The surface covered by this antibody fragment runs from a tryptophan-bearing helix, through a glycine-rich loop and a short strand with a lysine, to another aromatic helix and the start of a proline-rich tail. It belongs to a DUF4406 domain-containing protein, and the sequence shown may be just one domain of it.

The target sequence is: MRLFVIGPVTGIEDNNRPAFEAAARELHEALGCAVEIPHDTVPPDATWDAAMRLSIRAMMACDAVAMLDGWQGSRGASLEYNLAWDVGLGAKPVGWWLMQPRQVTPPPPCT

The starting antibody, with its heavy-chain and light-chain variable domains, is: VH: DVQLVESGGGLVQPGGSRKLSCSASGFTFSNYDMHWVRQAPEKGLEWVAYILRGGSPIYYADTVKGRFTISRDDPKNTLFLQMTSLRSEDTAMYYCVRDDDRPGRERTIFWGQGTTLTVSS VL: DIVMTQATSSVPVTPGESVSISCRSSKSLLDPLRNEELYWFLQRPGQSPQLLIYRASNRYSGVPDRFSGSGSGTAFTLTISRLEAEDVGVYYCMQDLRFTWTFGAGTKLELK

This is the structural model for those sequences.
């Protein structure tokens, strides 16, 4: 299983990377699954349109979505959530994922 | 109209296998999380399995782990429960349950009619 | 695991009276993203369960206003005012704080 993290980016110091990285580590340790964040694909100086196209592409390569606190107040995160919903991609808050049991069989290491 | 129609129950010997199906109609099946819940004769409700929309993750009750497999075929609007190594304790009415927990919306939980599985003693 | 306890298994009732059904959880059901993850279902004789109350106190659409839910943390109550004959059946509480649903053993309301 591969999770993609969405949440507020615009107007936050360092594009909110510390919060995304902290959530990704916590999810990986709790679930034993691969966790992706947009910051690993999206250049920090990208325009909003370019950032969204890259983030959506990365999200579509994942199996499900984890939403950071405050995602409803973010234009970009709200768009990503609604798109995930419309294409049948599962999406739950980070807190929901952290309450889930570990995966029975961990995925192979990523390259 | 929204419908969930379970099938595939009946009489099975202990140690046997059975696949339950749940046919969905009247709504976009792929948009929903799905559960199996069972009720033994004259007993309460016991959650069995969960599958997120999109097909992952999947979770099981400890009482069925390693024996039961939940799956979904979204193009066919069908939920499945593959059961193996059946025991008399698995005798129950099995319900297919549709779950919608979207943020900011009314929670909805809709139950099918159920199908009876009997594991003969 | 979260254990759900409905201490009373059966309550004889008369139409027109008010009835309260209790449910306790072994852990707080308060979710920081959602308030109280406690749910009430009614299973009428020969029927599938149906949702009455979600998140402890919210009446599901189409449920009569004589049904009300209250409580928080680990203690919850379903109250039926002016009970009607069609309200007989088994009432289950359920927790949804985690992926697994856990049900109480049920409280049966029967006419007498």
């Amino acid at each position: 299983m591969r999770l993609f993290v969405i949440g507020p980016v615009t107007g936050i110091e360092d594009n909110n990377r510390p919060a995304f990285e902290a959530a990704a580590r916590e999810l990986h340790e709790a679930l034993g699954c691969a966790v992706e964040i947009p910051h690993d694909t999206v250049p920090p100086d990208a325009t909003w349109d370019a950032a969204m196209r890259l983030s959506i592409r990365a999200m579509m390569a994942c199996d499900a979505v984890a939403m950071l606190d405050g995602w409803q107040g973010s234009r970009g995160a709200s768009l990503e959530y609604n798109l995930a919903w419309d294409v049948g991609l599962g999406a739950k808050p980070v807190g929901w994922w952290l309450m889930q049991p570990r995966q029975v069989t961990p995925p192979p290491p990523c390259t | 109209d929204v419908q969930l129609v379970e099938s595939g129950g009946g009489l099975v010997q202990p140690g046997g296998s059975r696949k339950l199906s749940c046919s969905a109609s009247g709504f976009t099946f792929s948009n929903y999380d799905m559960h199996w819940v069972r009720q033994a004769p004259e007993k309460g409700l016991e959650w069995v399995a969960y599958i997120l929309r999109g097909g992952s993750p999947i979770y099981y009750a400890d009482t069925v782990k390693g024996r039961f497999t939940i799956s979904r075929d979204d193009p066919k609007n069908t939920l499945f429960l593959q059961m193996t190594s059946l025991r008399s304790e698995d005798t129950a009415m099995y319900y297919c349950v549709r779950d919608d927990d979207r943020p900011g919306r009314e929670r909805t939980i809709f139950w099918g009619q159920g199908t009876t599985l009997t594991v003969s003693s | 695991d979260i254990v759900m306890t409905q201490a009373t298994s059966s309550v004889p009732v008369t139409p027109g009276e008010s009835v309260s059904i209790s449910c306790r959880s072994s852990k707080s059901l308060l979710d920081p993203l959602r308030n109280e993850e406690l749910y009430w279902f009614l299973q009428r004789p020969g029927q599938s369960p149906q949702l009455l109350i979600y998140r402890a106190s919210n009446r599901y659409s189409g449920v009569p206003d004589r049904f009300s839910g209250s409580g928080s943390g680990t203690a919850f109550t379903l109250t039926i005012s002016r009970l009607e004959a069609e309200d007989v059946g088994v009432y289950y509480c359920m927790q949804d704080l985690r992926f697994t649903w856990t049900f109480g053993a049920g409280t049966k309301l029967e006419l007498k």

Numbering runs sequentially along each chain. However believable they seem, all structures and binding effects here are computed, not measured. Each variant is compared with the baseline, the best design so far, which at first is the starting antibody.

What happens with heavy-chain D101->E, in CDR-H3? The variant comes out far behind in the prediction. The aspartate forms a salt bridge with the target's K92, while with glutamate no reliable placement of the antibody emerges. The charge is unchanged and the side chain is only one methylene longer, so reach and geometry probably matter here as well as charge.

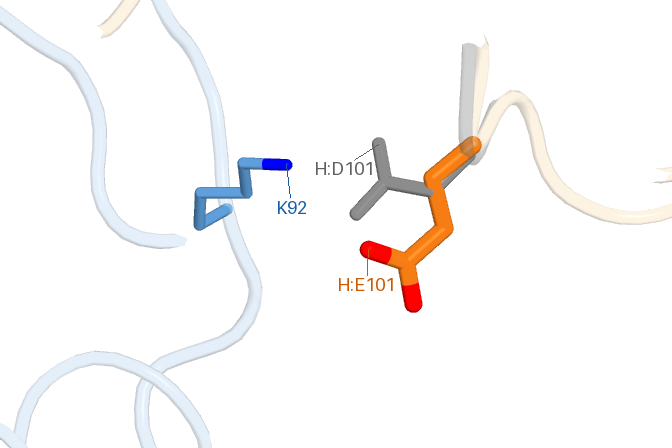
Heavy-chain D101->E is laid onto the baseline pose, with the old side chain in gray, the new one in orange and the target's K92 in blue. These views use one predicted model apiece and draw its polar contacts as dashes; a bond that most other predictions lack is treated as absent in the text.

How does heavy-chain P57->R fare in CDR-H2? It underperforms in silico by a wide margin. The proline rests against the target's M1 and W97, a nonpolar patch well suited to its compact ring. Arginine brings length and charge and frees the backbone, and any of these could account for a complex too uncertain to interpret.

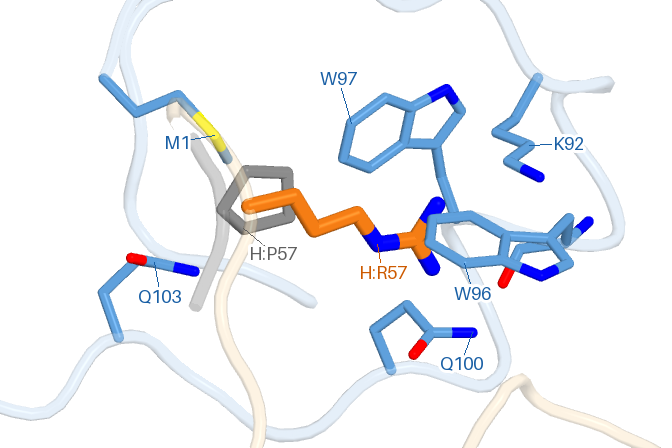
Heavy-chain P57->R is overlaid on the baseline pose, near target residues including M1, W97 and Q103.

And the same exchange in CDR-H3, heavy-chain P103->R? This variant comes out behind in the prediction. The proline lies against the target's W71. The arginine instead meets the target's W96 and hydrogen-bonds through its own backbone to Q100, with the antibody sitting in a different pose. These contacts thus belong to another arrangement altogether, and apparently do not make up for the one given up.

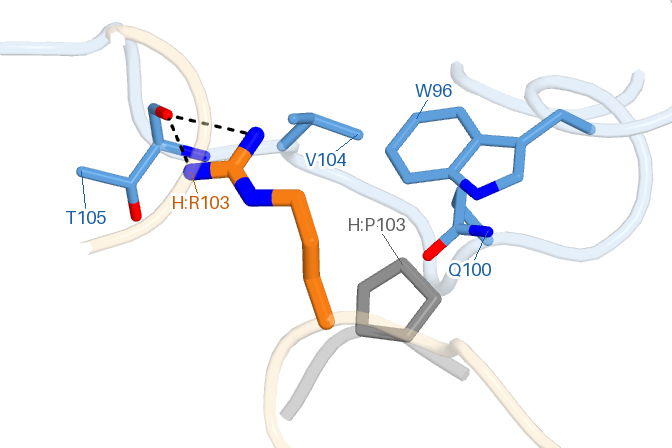
Heavy-chain P103->R is shown with the old binder laid onto the new pose, beside the target's W96, Q100, V104 and T105.

What does heavy-chain R53->M do in CDR-H2? In silico, it underperforms heavily. The arginine leans on the target's W85 and G90, and its backbone hydrogen-bonds to the backbone of G90. Methionine could in principle keep that bond and offer similar nonpolar length, yet the variant has no dependable docking position. This suggests a role for the guanidinium group, which can stack on aromatic rings and donate hydrogen bonds.

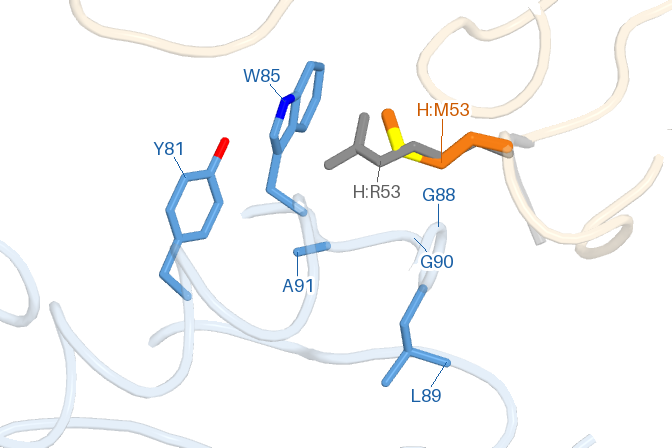
Heavy-chain R53->M is placed on the baseline pose, by the target's Y81, W85 and G88 through A91.

Where does heavy-chain Y59->H, also in CDR-H2, leave the design? The prediction puts it far behind. The tyrosine covers the target's Q100 and P101, and a broad aromatic face is a natural partner for a proline ring. Histidine is smaller and more polar, so it may cover this spot poorly, although the modelled complex is too uncertain to show that directly.

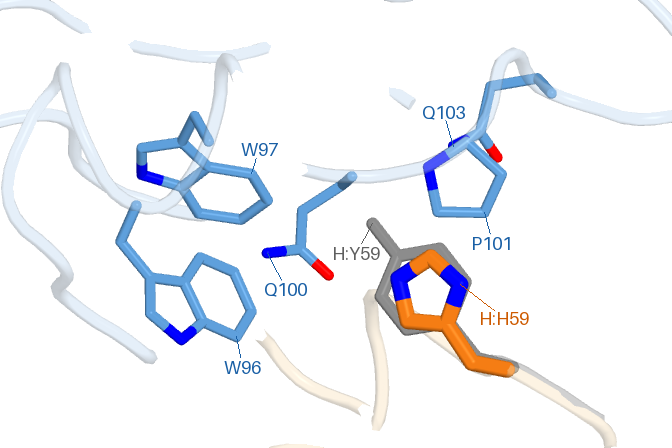
Heavy-chain Y59->H is superimposed on the baseline pose, with target residues including W96, Q100 and P101.

What about heavy-chain P57->I, another substitution in that loop? It too comes out far behind in the prediction, without a trustworthy pose. Isoleucine is nonpolar and might seem to suit the target's M1 and W97 as proline does. Since a charged and a hydrophobic replacement both lose heavily, the likelier requirement is proline's compact shape or its restraint on the loop.

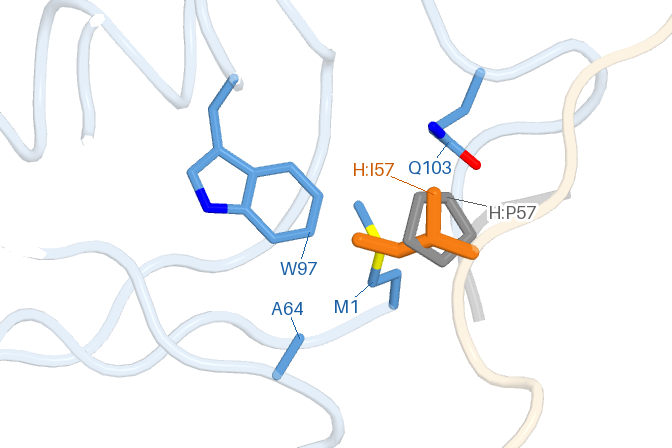
Heavy-chain P57->I is laid onto the baseline pose, next to the target's M1, A64, W97 and Q103.

How does the design respond to heavy-chain D33->K in CDR-H1? It underperforms severely in silico. Like heavy-chain D101, this aspartate makes a salt bridge with the target's K92. The mutation removes that pairing and brings a positive charge near another, which plausibly explains why the antibody finds no well-defined seat.

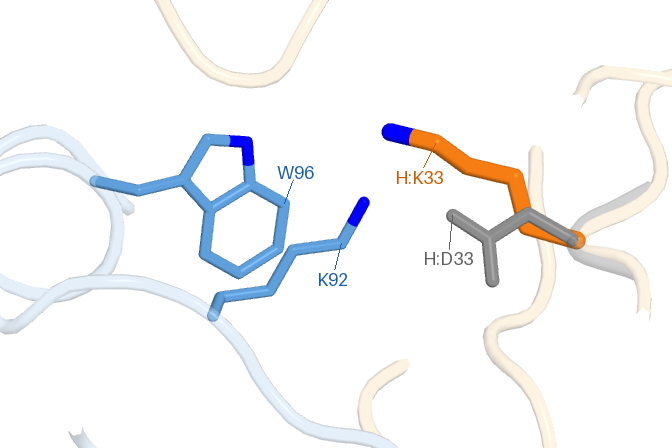
Heavy-chain D33->K is overlaid on the baseline pose, alongside the target's K92 and W96.

What follows from heavy-chain G54->L in CDR-H2? The variant lands far behind in the prediction, and its placement is unresolved. The glycine forms a backbone-to-backbone hydrogen bond with the target's G88, so the loops approach closely here. Leucine may crowd that approach, or disfavor a backbone turn that glycine adopts easily.

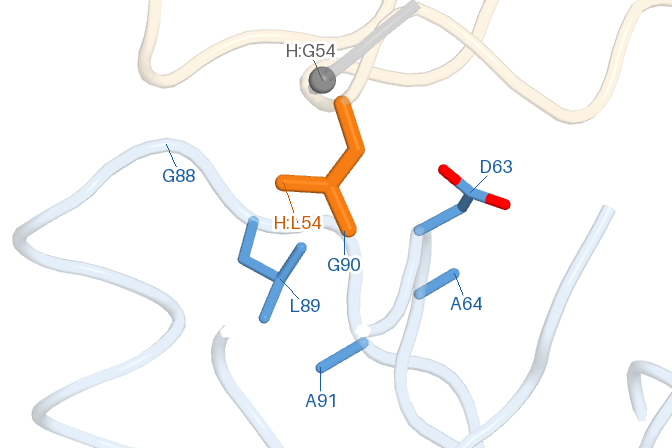
Heavy-chain G54->L is set on the baseline pose, near the target's D63, A64 and G88 through A91.

Back in CDR-H3, what is the effect of heavy-chain R102->L? It underperforms in silico. The arginine lies against the target's W85, where a cation can interact favorably with the indole ring. Leucine offers only a shorter hydrocarbon surface, and it yields no credible pose from which to read new contacts.

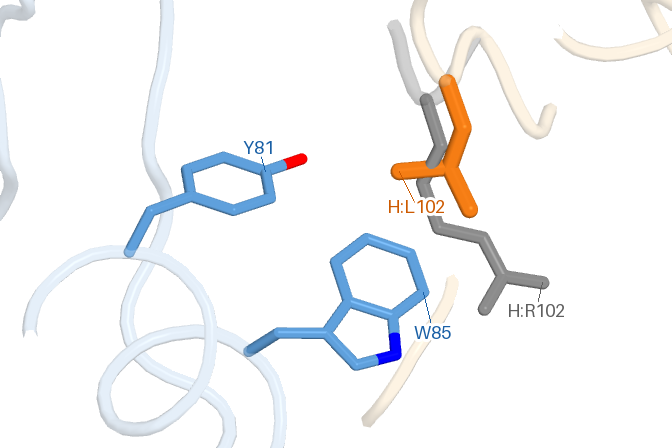
Heavy-chain R102->L is laid onto the baseline pose, beside the target's Y81 and W85.

And its isomer at the same position, heavy-chain R102->I? This one comes out far behind in the prediction, again with the docking in doubt. Both replacements give up arginine's reach and charge beside the target's W85, so hydrophobicity alone appears insufficient. Isoleucine's branching close to the backbone might add strain, but no contacts are available to explain the larger loss.

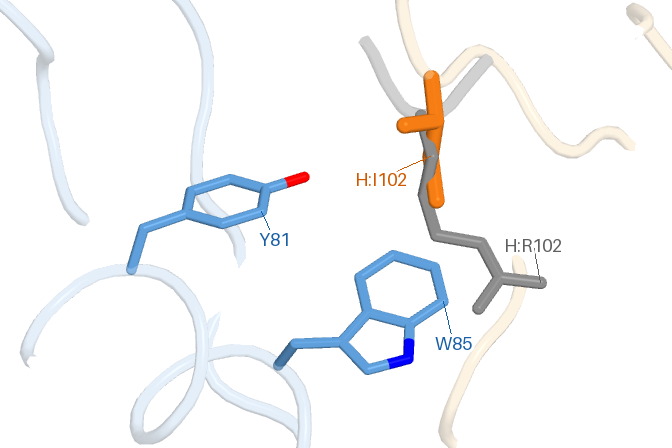
Heavy-chain R102->I is superimposed on the baseline pose, with the target's Y81 and W85.

What does light-chain R98->K bring to CDR-L3? It comes out about level in the prediction. The arginine only grazes the target's M99, whereas the lysine settles against it. Both are long and positively charged, and the closer contact brings no clear benefit. The mutation is not kept, so the baseline is still the starting antibody.

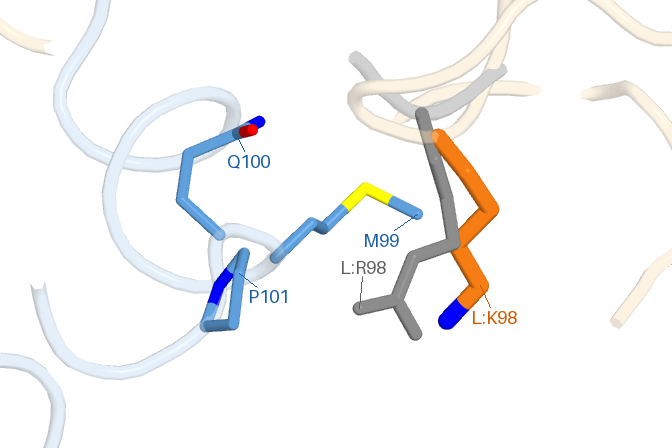
Light-chain R98->K is shown with the target's M99, Q100 and P101.

How does light-chain L33->Y perform in CDR-L1? It outperforms the baseline in silico. The leucine has no consistent contact with the target. The tyrosine reaches the target's P93 and G95, lying against both and hydrogen-bonding to the backbone of G95. Glycine leaves the main chain accessible, which probably suits a flat ring tipped with a hydroxyl. This variant becomes the baseline.

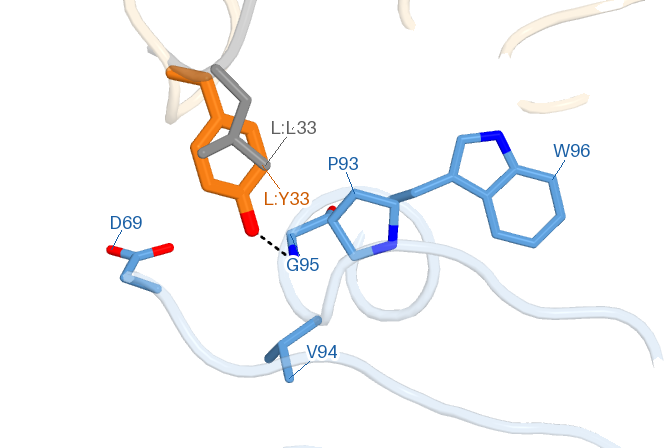
Light-chain L33->Y is shown near the target's D69 and P93 through W96.

On that background, what comes of heavy-chain L52->M in CDR-H2? The variant comes out ahead in the prediction. The leucine touches the target's G90, K92 and W97, and methionine keeps these while also reaching W96. Its unbranched, flexible chain and polarizable sulfur likely fit well against the tryptophans. Elsewhere, light-chain P32 gains contact with the target's M99, so a small adjustment across the interface may contribute. The mutation joins light-chain L33->Y in the baseline.

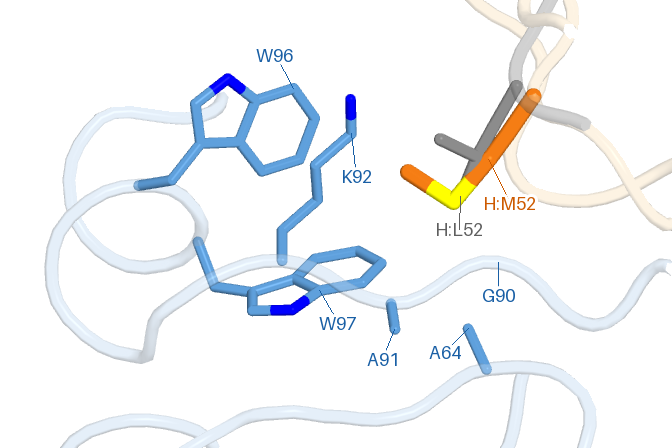
Heavy-chain L52->M is shown among target residues including G90, K92, W96 and W97.

What happens with light-chain F99->M in CDR-L3? In silico, it outperforms the baseline. The phenylalanine sits against the target's Q100 and P101. The methionine instead contacts the target's W96, and its backbone hydrogen-bonds to Q100. A slimmer, more pliable side chain may let the loop settle where that bond can form. This mutation is carried forward as well.

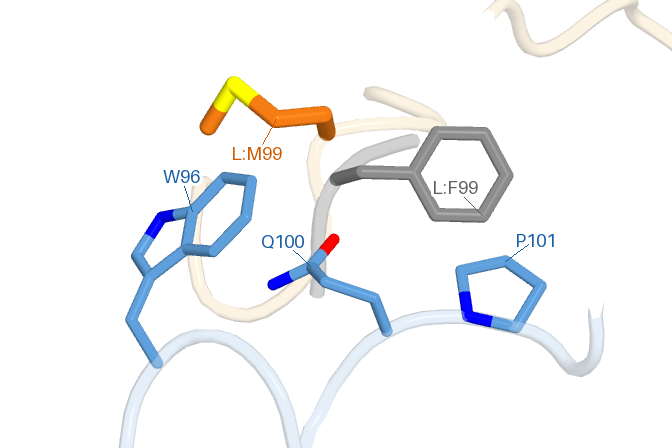
Light-chain F99->M is shown with the target's W96, Q100 and P101.

The best design overall is therefore light-chain L33->Y + heavy-chain L52->M + light-chain F99->M. It comes out far ahead of the starting antibody in the prediction, with a confidently modelled interface.

Its sequence is: VH: DVQLVESGGGLVQPGGSRKLSCSASGFTFSNYDMHWVRQAPEKGLEWVAYIMRGGSPIYYADTVKGRFTISRDDPKNTLFLQMTSLRSEDTAMYYCVRDDDRPGRERTIFWGQGTTLTVSS VL: DIVMTQATSSVPVTPGESVSISCRSSKSLLDPYRNEELYWFLQRPGQSPQLLIYRASNRYSGVPDRFSGSGSGTAFTLTISRLEAEDVGVYYCMQDLRMTWTFGAGTKLELK

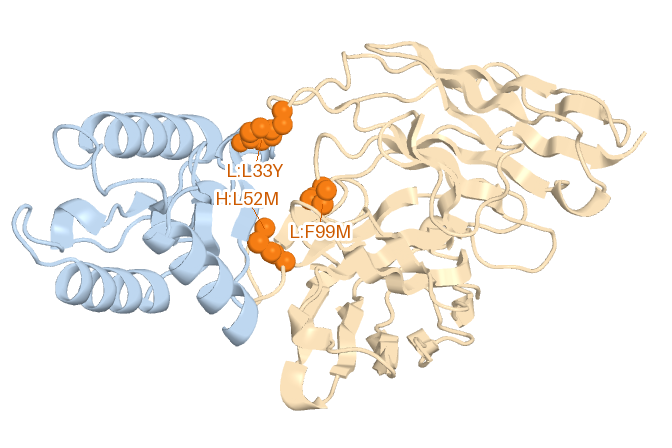
The final complex is shown with the target in pale blue, the binder in pale orange and the side chains that differ from the start as orange spheres.

So what does this target want from a binder? The predictions favor an acidic partner for its K92, supplied by heavy-chain D33. They also favor aspartate over glutamate at heavy-chain 101, although that salt bridge is not among the final design's contacts. Beside the target's W85, they favor arginines at heavy-chain 53 and 102, and in the final model the former also hydrogen-bonds to the backbone of the target's W85 and L89. Heavy-chain G54 allows close pairing with the target's G88, heavy-chain P57 fits against M1 and W97, heavy-chain P103 against W71, and heavy-chain Y59 covers P101.

The predicted gains lie around the target's P93 to Q100: a tyrosine at light-chain 33 to reach the backbone of G95, and flexible methionines at heavy-chain 52 and light-chain 99 to meet W96. Light-chain 98 accepts either arginine or lysine. The predictions argue against placing a positive charge opposite the target's K92, trading the heavy-chain interface arginines for nonpolar residues, shrinking the tyrosine at heavy-chain 59, or replacing the glycine and prolines that appear to shape the contacting heavy-chain loops.